Client: The target is an HMA domain-containing protein from carrot, Daucus carota subsp. sativus.

Target sequence: MLALYFNFVFTVLISSDSAQKIELKVNMKCQKCRTEVLKAVTKVPGVDHVSANVENEVVTIIGDVDPVLVTSKVRKAGKRAEIIGVGPARREN

Starting nanobody, numbered sequentially: QVQLVESGGGLVQAGGSLRLSCAASGSISNIFDTGWYRQAPGKQRELVATIFSDGSIDYADSVKGRFTISRDNAKNTVYLQMNSLKPEDTAVYYCRHGDLRGGFLPFYWGQGTQVTVSS

Modelled complex:
């Protein structure tokens, strides 16, 4: 007597080759607050560089980075964060 | 332009120790952090430990209590003391340096050093 069992497992492959530009609005009105945000962002895989502007409260992340993951890391650091832009990255020479 | 030179990797038996060094040179402006990442075959590069310019340190949970990161500011060198090594620590270890330039934070990487832990 032969019994055949199989499970079908879906693996979603997300391309990791394309660099993204992610813009977050983050409550960071002081240099200490900016430093806390930068520390959180630097832990995320794939970040090539970051810029943070305290005047307009925008963080720009360049790299092969999951926008949801990086937003989550900033929120875990105790900051309000929202994605205001995601698009293809353009590297500065 | 920042250049990083890693050293100190090698083959070691489980339970052994290694000390990695990362010497930074070039146009160093305002150090944000210097740290170590590792990548095993088929895995994503992951944080191991980093030390920030203010002296605060982050460790991955998997290395806490076994690895110690330290910095010699006079030599622009960061060390990773790795004790109680396990086969799962086997990876290429990369140094990463963040150099804050105004509001801009680029990252620089070394070429990597292999650490192999045999059982």
């Amino acid at each position: 007597m032969l019994a055949l069992y199989f499970n079908f497992v879906f693996t979603v492959l997300i391309s990791s080759d394309s660099a993204q530009k992610i813009e977050l609005k983050v409550n960071m009105k002081c240099q200490k607050c900016r430093t806390e945000v930068l520390k959180a962002v630097t832990k995320v895989p794939g970040v090539d560089h970051v810029s943070a502007n305290v005047e307009n409260e925008v963080v720009t992340i360049i790299g092969d980075v999951d926008p949801v993951l990086v937003t989550s890391k900033v929120r875990k650091a105790g900051k309000r964060a929202e994605i205001i832009g995601v698009g293809p990255a353009r590297r500065e020479n | 332009q920042v250049q990083l030179v890693e050293s100190g990797g090698g083959l070691v038996q489980a339970g052994g120790s290694l000390r990695l060094s990362c010497a930074a040179s070039g146009s160093i402006s305002n150090i944000f952090d210097t740290g170590w990442y590792r990548q095993a075959p088929g895995k994503q590069r992951e944080l191991v430990a980093t030390i920030f310019s203010d002296g605060s340190i982050d460790y991955a949970d998997s290395v806490k209590g076994r690895f110690t990161i330290s910095r010699d500011n006079a030599k622009n060198t960061v060390y990773l003391q790795m004790n109680s090594l396990k086969p799962e620590d086997t990876a290429v270890y990369y140094c990463r340096h963040g150099d804050l330039r105004g509001g801009f934070l680029p990252f620089y990487w070394g070429q990597g050093t292999q650490v192999t832990v045999s059982s």

Consultant: Every structure and every effect on binding here is computed, not measured.

Client: What does R96→K do in the binder's CDR3? The arginine hydrogen-bonds to the backbone of target T42.

Consultant: The score is essentially unchanged, so the starting design remains the template, the best so far on which changes are made. Lysine keeps that bond, and binder L100 gains contact with target L38. Either long, positive side chain seems able to reach the backbone.

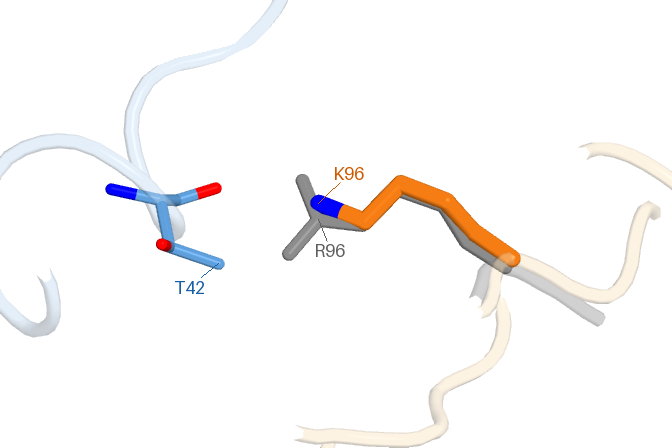
R96→K beside target T42, with the old side chain gray, the new one orange and target residues blue. Throughout, dashed lines are the polar contacts of just the one model drawn; the text goes by what most predictions agree on, which may be fewer bonds.

Client: And L105→P in CDR3? The leucine rests against target L38 and V50, and its backbone pairs with that of V50.

Consultant: It underperforms badly in silico. The pose shifts, proline only grazes target H49, and binder G103 loses its backbone bond to target A52. Proline has no backbone NH to donate and less reach than leucine, so it probably disrupts both the strand pairing and the hydrophobic packing.

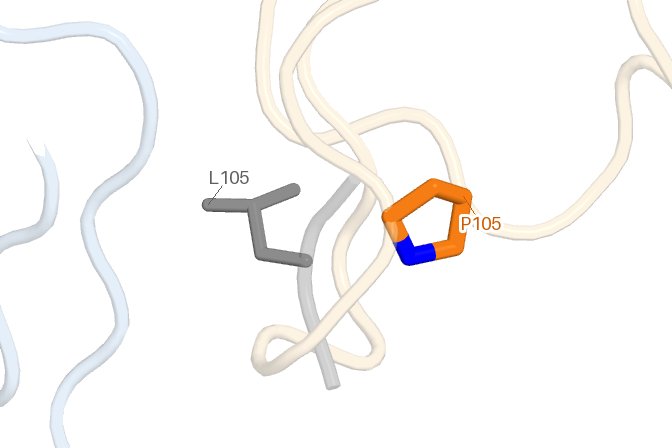
L105→P, with the old binder overlaid on the new pose and no target residue near enough to draw.

Client: What about F107→W? This CDR3 phenylalanine lies against target T42, V47, D48 and H49, with a backbone bond to D48.

Consultant: That design is far inferior by the score, and no reliable binding mode emerges. Tryptophan's rigid double ring may be too bulky for the space between the target's helix and strand.

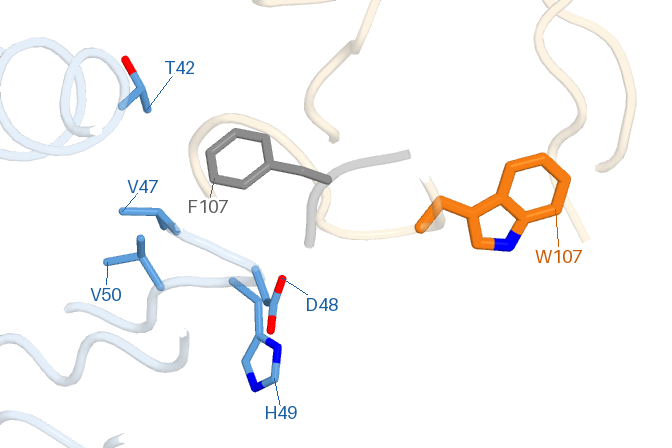
F107→W overlaid on the template's pose, among target T42, V47, D48, H49 and V50.

Client: In CDR1, F32 sits against target L38 and K39. How does F32→T fare?

Consultant: It is predicted to weaken binding greatly, and the nanobody cannot be placed with confidence. A small, polar threonine presumably cannot cover the leucine and the lysine's carbon chain as a ring does.

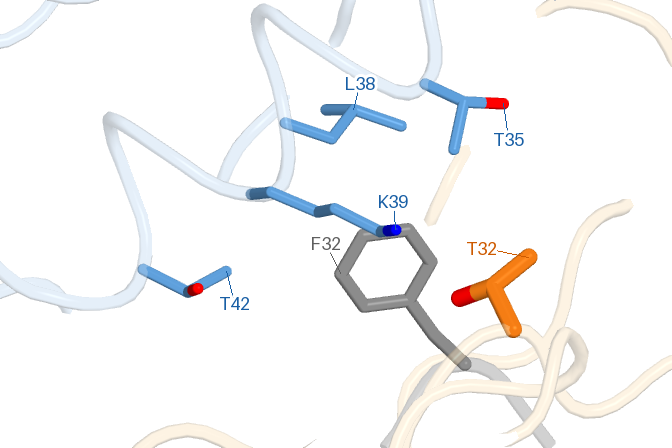
F32→T near target T35, L38, K39 and T42.

Client: Its neighbor D33 has no consistent contact with the target. What happens with D33→N?

Consultant: This design outperforms in silico and becomes the template. N33 only brushes target T42, but binder F52 gains contact with target K43, and binder R96 adds a bond to the backbone of target V47. Removing a negative charge may free R96 to engage the target's carbonyls.

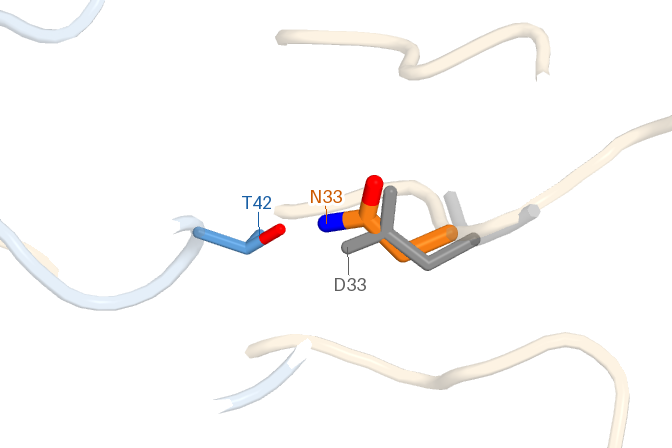
D33→N beside target T42.

Client: Take N33→D + D54→L + L100→I. N33 brushes target T42, D54 in CDR2 forms a salt bridge with target K39, and L100 leans on target L38.

Consultant: By the score it is far inferior, with no dependable pose. It undoes the helpful asparagine, removes a charge pair and reshapes a hydrophobic contact all at once, so the blame cannot be assigned.

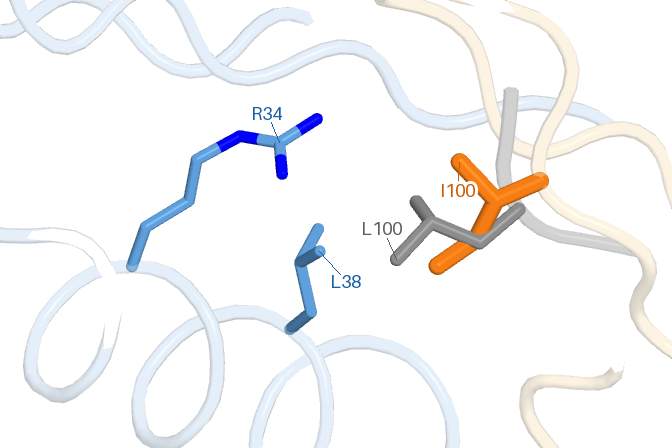
L100→I near target R34 and L38.

Client: How about S56→T in CDR2, where serine hydrogen-bonds to target K39?

Consultant: Predicted binding is about level, and the template stays. Threonine's hydroxyl makes the same bond, though binder F52 loses contact with target K43. The extra methyl appears to add nothing.

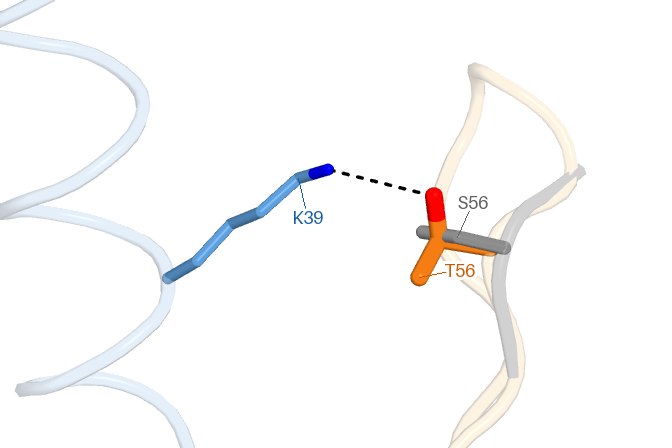
S56→T beside target K39, with the old binder overlaid on the new pose.

Client: What of D54→Y + S56→A + P106→V? D54 and S56 both hold target K39, while P106 in CDR3 skims target D48 and H49.

Consultant: The combination underperforms by a wide margin in silico. Y54 lies against K39 and V106 against H49, but A56 has no stable contact. Despite a few new contacts elsewhere, binder F52 leaves target T42 and K43, and binder G103 loses its bond to target A52. Stripping two polar partners from K39 together may be the cost, though no change is isolated.

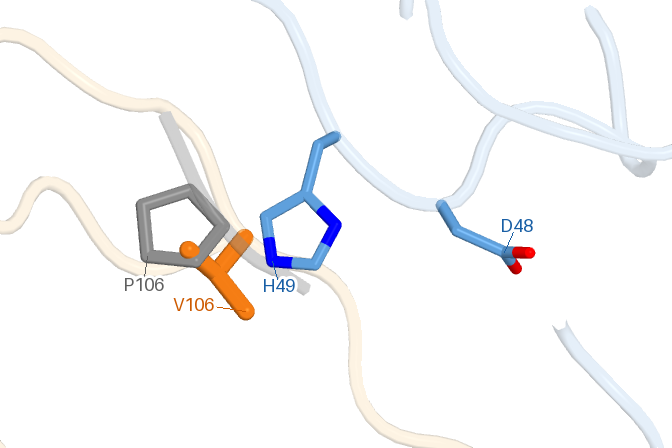
P106→V near target D48 and H49.

Client: Within CDR3, consider L100→F + F104→I + P106→S. L100 contacts target L38, F104 rests on target H49, and P106 skims target D48 and H49.

Consultant: Together they are predicted to strengthen binding, and all three enter the template. F100 covers target R34 as well as L38, S106 hydrogen-bonds to H49, and I104 only lightly meets the target's strand. Binder F32 and N33 settle against target T42, while a few contacts go, including binder G103's bond to target A52. Broader helix coverage and the new hydrogen bond are plausible causes, but the credit cannot be divided.

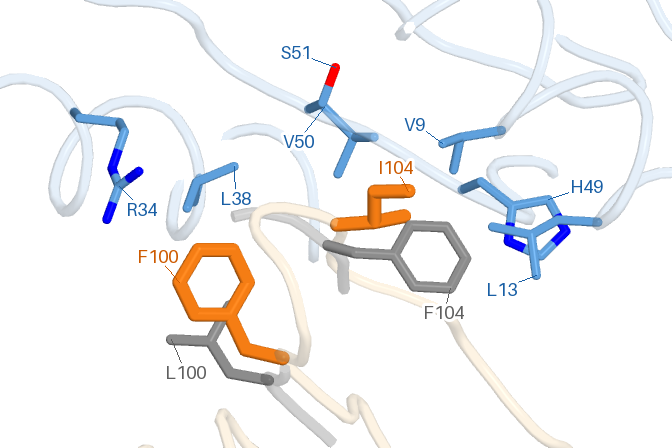
L100→F + F104→I near target R34, L38, H49, V50 and S51, with the old binder overlaid on the new pose.

Client: On this template, S56 still bonds to target K39. What does S56→T do here?

Consultant: It neither outperforms nor underperforms in silico and is not kept. The bond persists, so the two hydroxyl side chains look interchangeable.

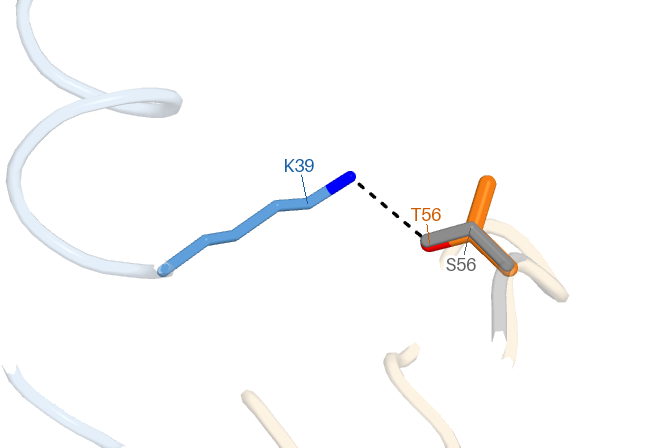
S56→T next to target K39.

Client: And F32→L + F100→I + G103→S? F32 covers target L38, K39 and T42, F100 covers target R34 and L38, and G103 grazes target V50, S51 and A52.

Consultant: Binding is predicted to weaken sharply. L32 no longer reaches K39, I100 hardly meets R34 or L38, and binder R96 loses a backbone bond to target P45. S103 gains a bond to R34 through its backbone. Trading two rings for smaller side chains probably leaves the helix poorly covered.

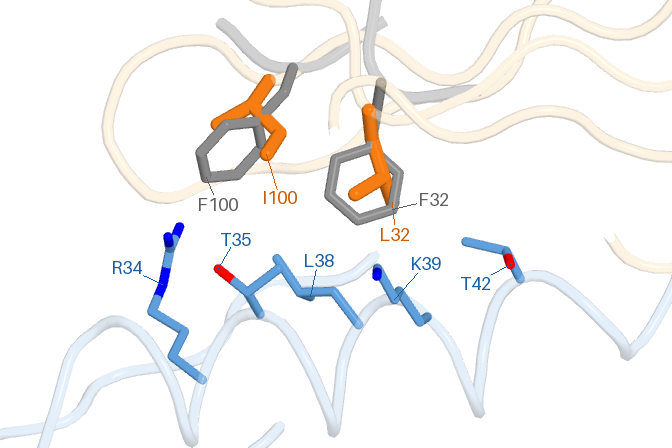
F32→L + F100→I near target R34, T35, L38, K39 and T42.

Client: Then S56→Q + R96→N + F107→R? S56 bonds to target K39, and R96 to the backbone of target T42, V44, P45 and V47. F107 contacts target T42, V47 and D48.

Consultant: This one is inferior by the score. Q56 keeps its bond, but N96 loses steady contact. R107 takes over the backbone bonds to T42, V44 and V47, while binder L105 slips off target L38. The site seems to attract a positive donor, yet supplying it from position 107 does not make up for the losses.

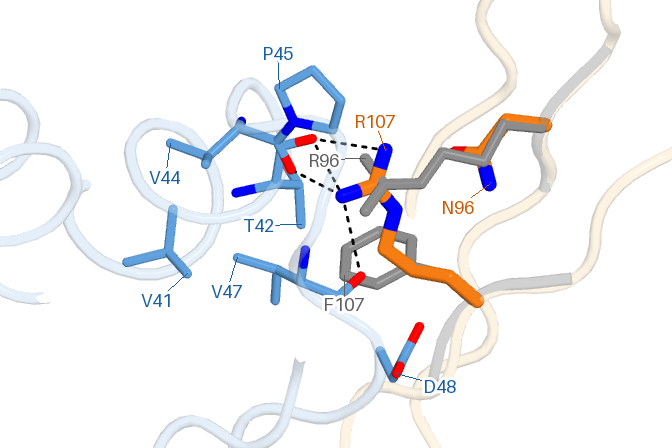
R96→N + F107→R near target T42, V44, P45, V47 and D48, with the old binder overlaid on the new pose.

Client: What about F52→V + D58→N + G103→D? In CDR2, F52 lies on target K39 and T42, and D58 forms a salt bridge with target K43. G103 grazes the target's strand.

Consultant: In silico, it underperforms. V52 retains only K39, N58 scarcely reaches K43, and D103 makes just glancing contacts. Binder N33 gains a bond to T42, but binder L105 leaves target L38. The smaller hydrophobe and missing salt bridge are likely costs, though neither is tested alone.

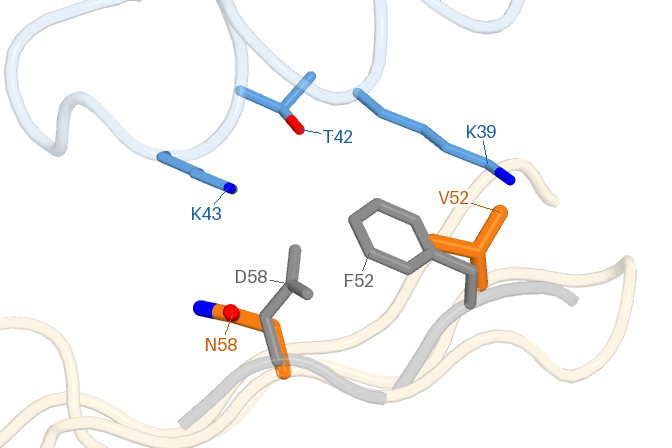
F52→V + D58→N near target K39, T42 and K43.

Client: How does F100→R + L105→T + F107→W do? F100 covers target R34 and L38, L105 contacts target L38 and V50, and F107 meets target T42, V47 and D48.

Consultant: It is far inferior by the score and yields no trustworthy pose. Tryptophan alone had that effect on the starting design, so it may suffice. Placing a positive charge near R34 and shrinking L105 could add to the damage.

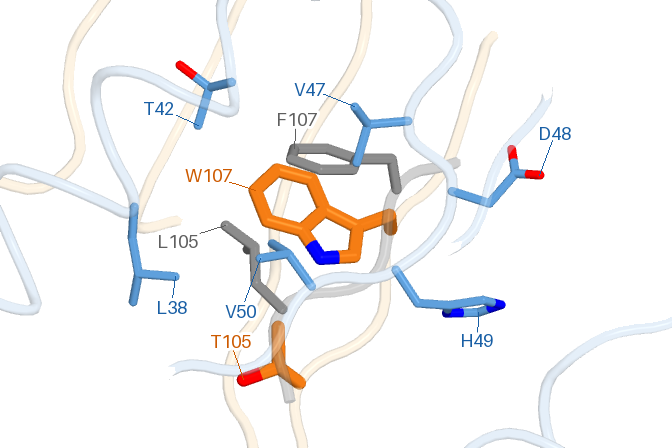
L105→T + F107→W overlaid on the template's pose, near target L38, T42, V47, D48, H49 and V50.

Client: And R96→V by itself? The arginine bonds to the backbone of target T42, V44, P45 and V47, and rests against P45.

Consultant: The prediction is much weaker binding. Valine makes no lasting contact, and binder L105 and W109 lose their packing on target V50 and P45, respectively. A short, nonpolar side chain cannot donate bonds to the carbonyls at the helix end, which suggests that R96 is an anchor.

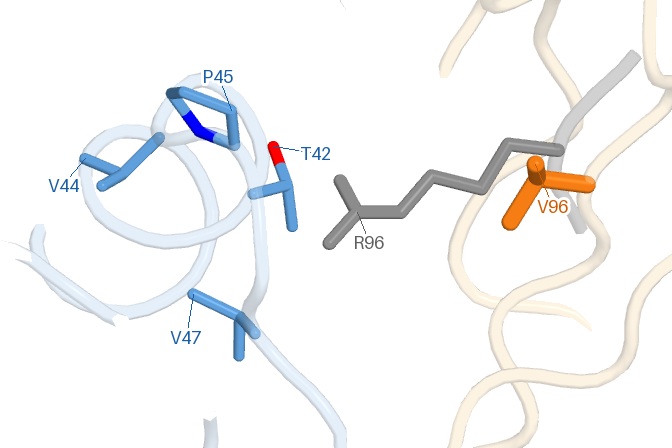
R96→V near target T42, V44, P45 and V47.

Client: What comes of S53→D + G103→D + F107→H? S53 in CDR2 has no steady contact, G103 grazes target V50, S51 and A52, and F107 lies against target T42, V47 and D48.

Consultant: The design is superior by the score, so it becomes the template. H107 keeps the T42 packing and D48 backbone pairing, and adds hydrogen bonds to T42 and the backbone of V47 and D48. D103 bonds through its backbone to target R34, which binder F100 now leaves, and D53 stays out of contact. Binder N33 bonds to T42, and binder Y37 engages target K43. A compact, polar ring plausibly suits this site, although the three changes share the result.

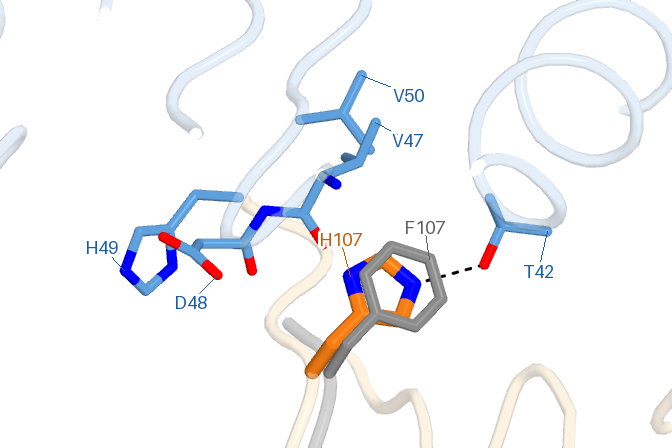
F107→H among target T42, V47, D48, H49 and V50.

Client: What does D54→Y do alone, given the aspartate's salt bridge with target K39?

Consultant: The score hardly moves, and the template keeps D54. Tyrosine has no consistent target contact, so the salt bridge looks dispensable here, perhaps because binder F32, F52 and S56 also engage K39.

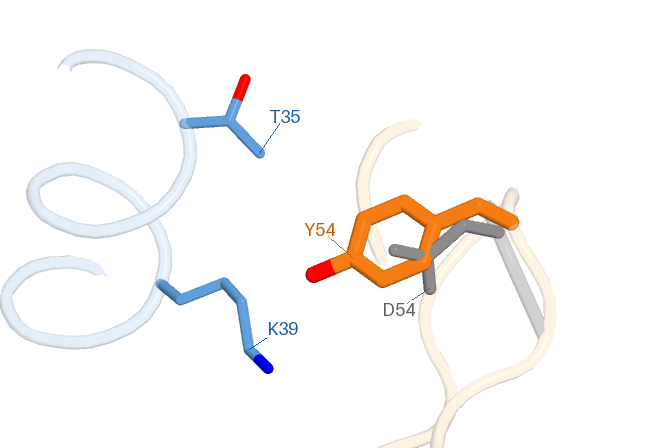
D54→Y near target T35 and K39.

Client: And F32→I + R96→G + F100→V? F32 covers target L38, K39 and T42, R96 bonds to the backbone of target T42, V44 and V47, and F100 rests on target L38.

Consultant: It underperforms heavily in silico, with no credible placement on the target. Two rings and the anchoring donor disappear together, and earlier single changes suggest that losing either F32 or R96 could be enough.

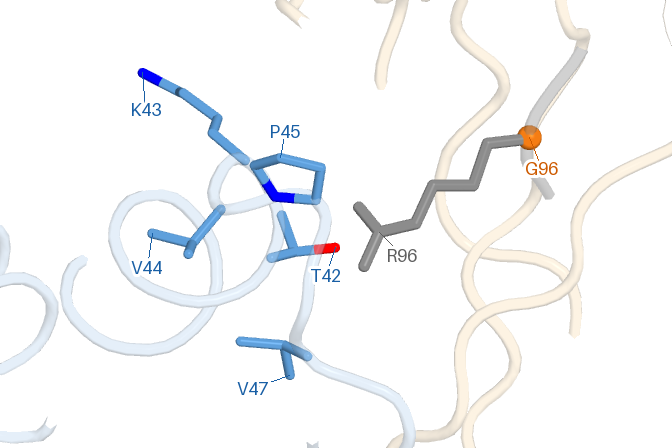
R96→G overlaid on the template's pose, near target T42, K43, V44, P45 and V47.

Client: Which design is best overall?

Consultant: The one carrying D33→N + S53→D + L100→F + G103→D + F104→I + P106→S + F107→H. It is far superior to the start by the score, and its interface is predicted with confidence.

Its sequence is: QVQLVESGGGLVQAGGSLRLSCAASGSISNIFNTGWYRQAPGKQRELVATIFDDGSIDYADSVKGRFTISRDNAKNTVYLQMNSLKPEDTAVYYCRHGDFRGDILSHYWGQGTQVTVSS

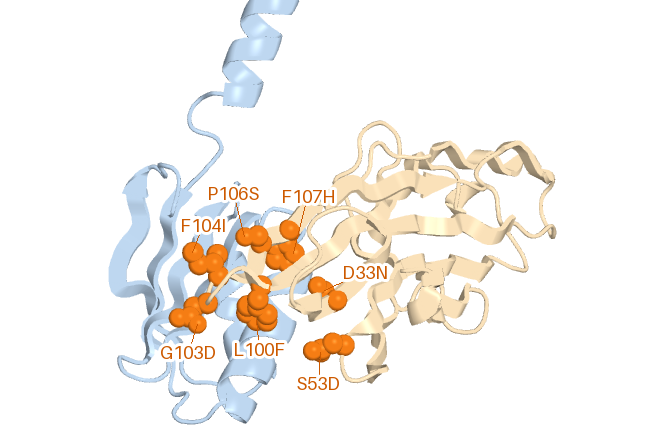
The whole final complex, with the target pale blue, the binder pale orange and the side chains that differ from the start as orange spheres.

Client: So what does this target want from a binder?

Consultant: The predictions favor aromatic cover over the target's helix at L38, K39 and T42, supplied by binder F32, F52 and F100, with the clearest evidence for F32. At the helix end, the backbone of target T42, V44 and V47 calls for a long, positive donor at binder position 96, either arginine or, as seen in the starting design, lysine.

Along the target's strand, they favor backbone pairing from binder L105 to V50 and from binder position 107 to D48. Leucine suits 105, and a single ring suits 107, with histidine in the best design. Neutral N33 is preferred to aspartate beside target T42. Binder S106 bonding to target H49 and binder D58 pairing with target K43 look useful, though neither is isolated. Position 56 accepts serine or threonine, and the salt bridge from 54 appears optional.

The predictions argue against proline at 105, tryptophan at 107, short side chains at 96, and shrinking the rings that cover the helix.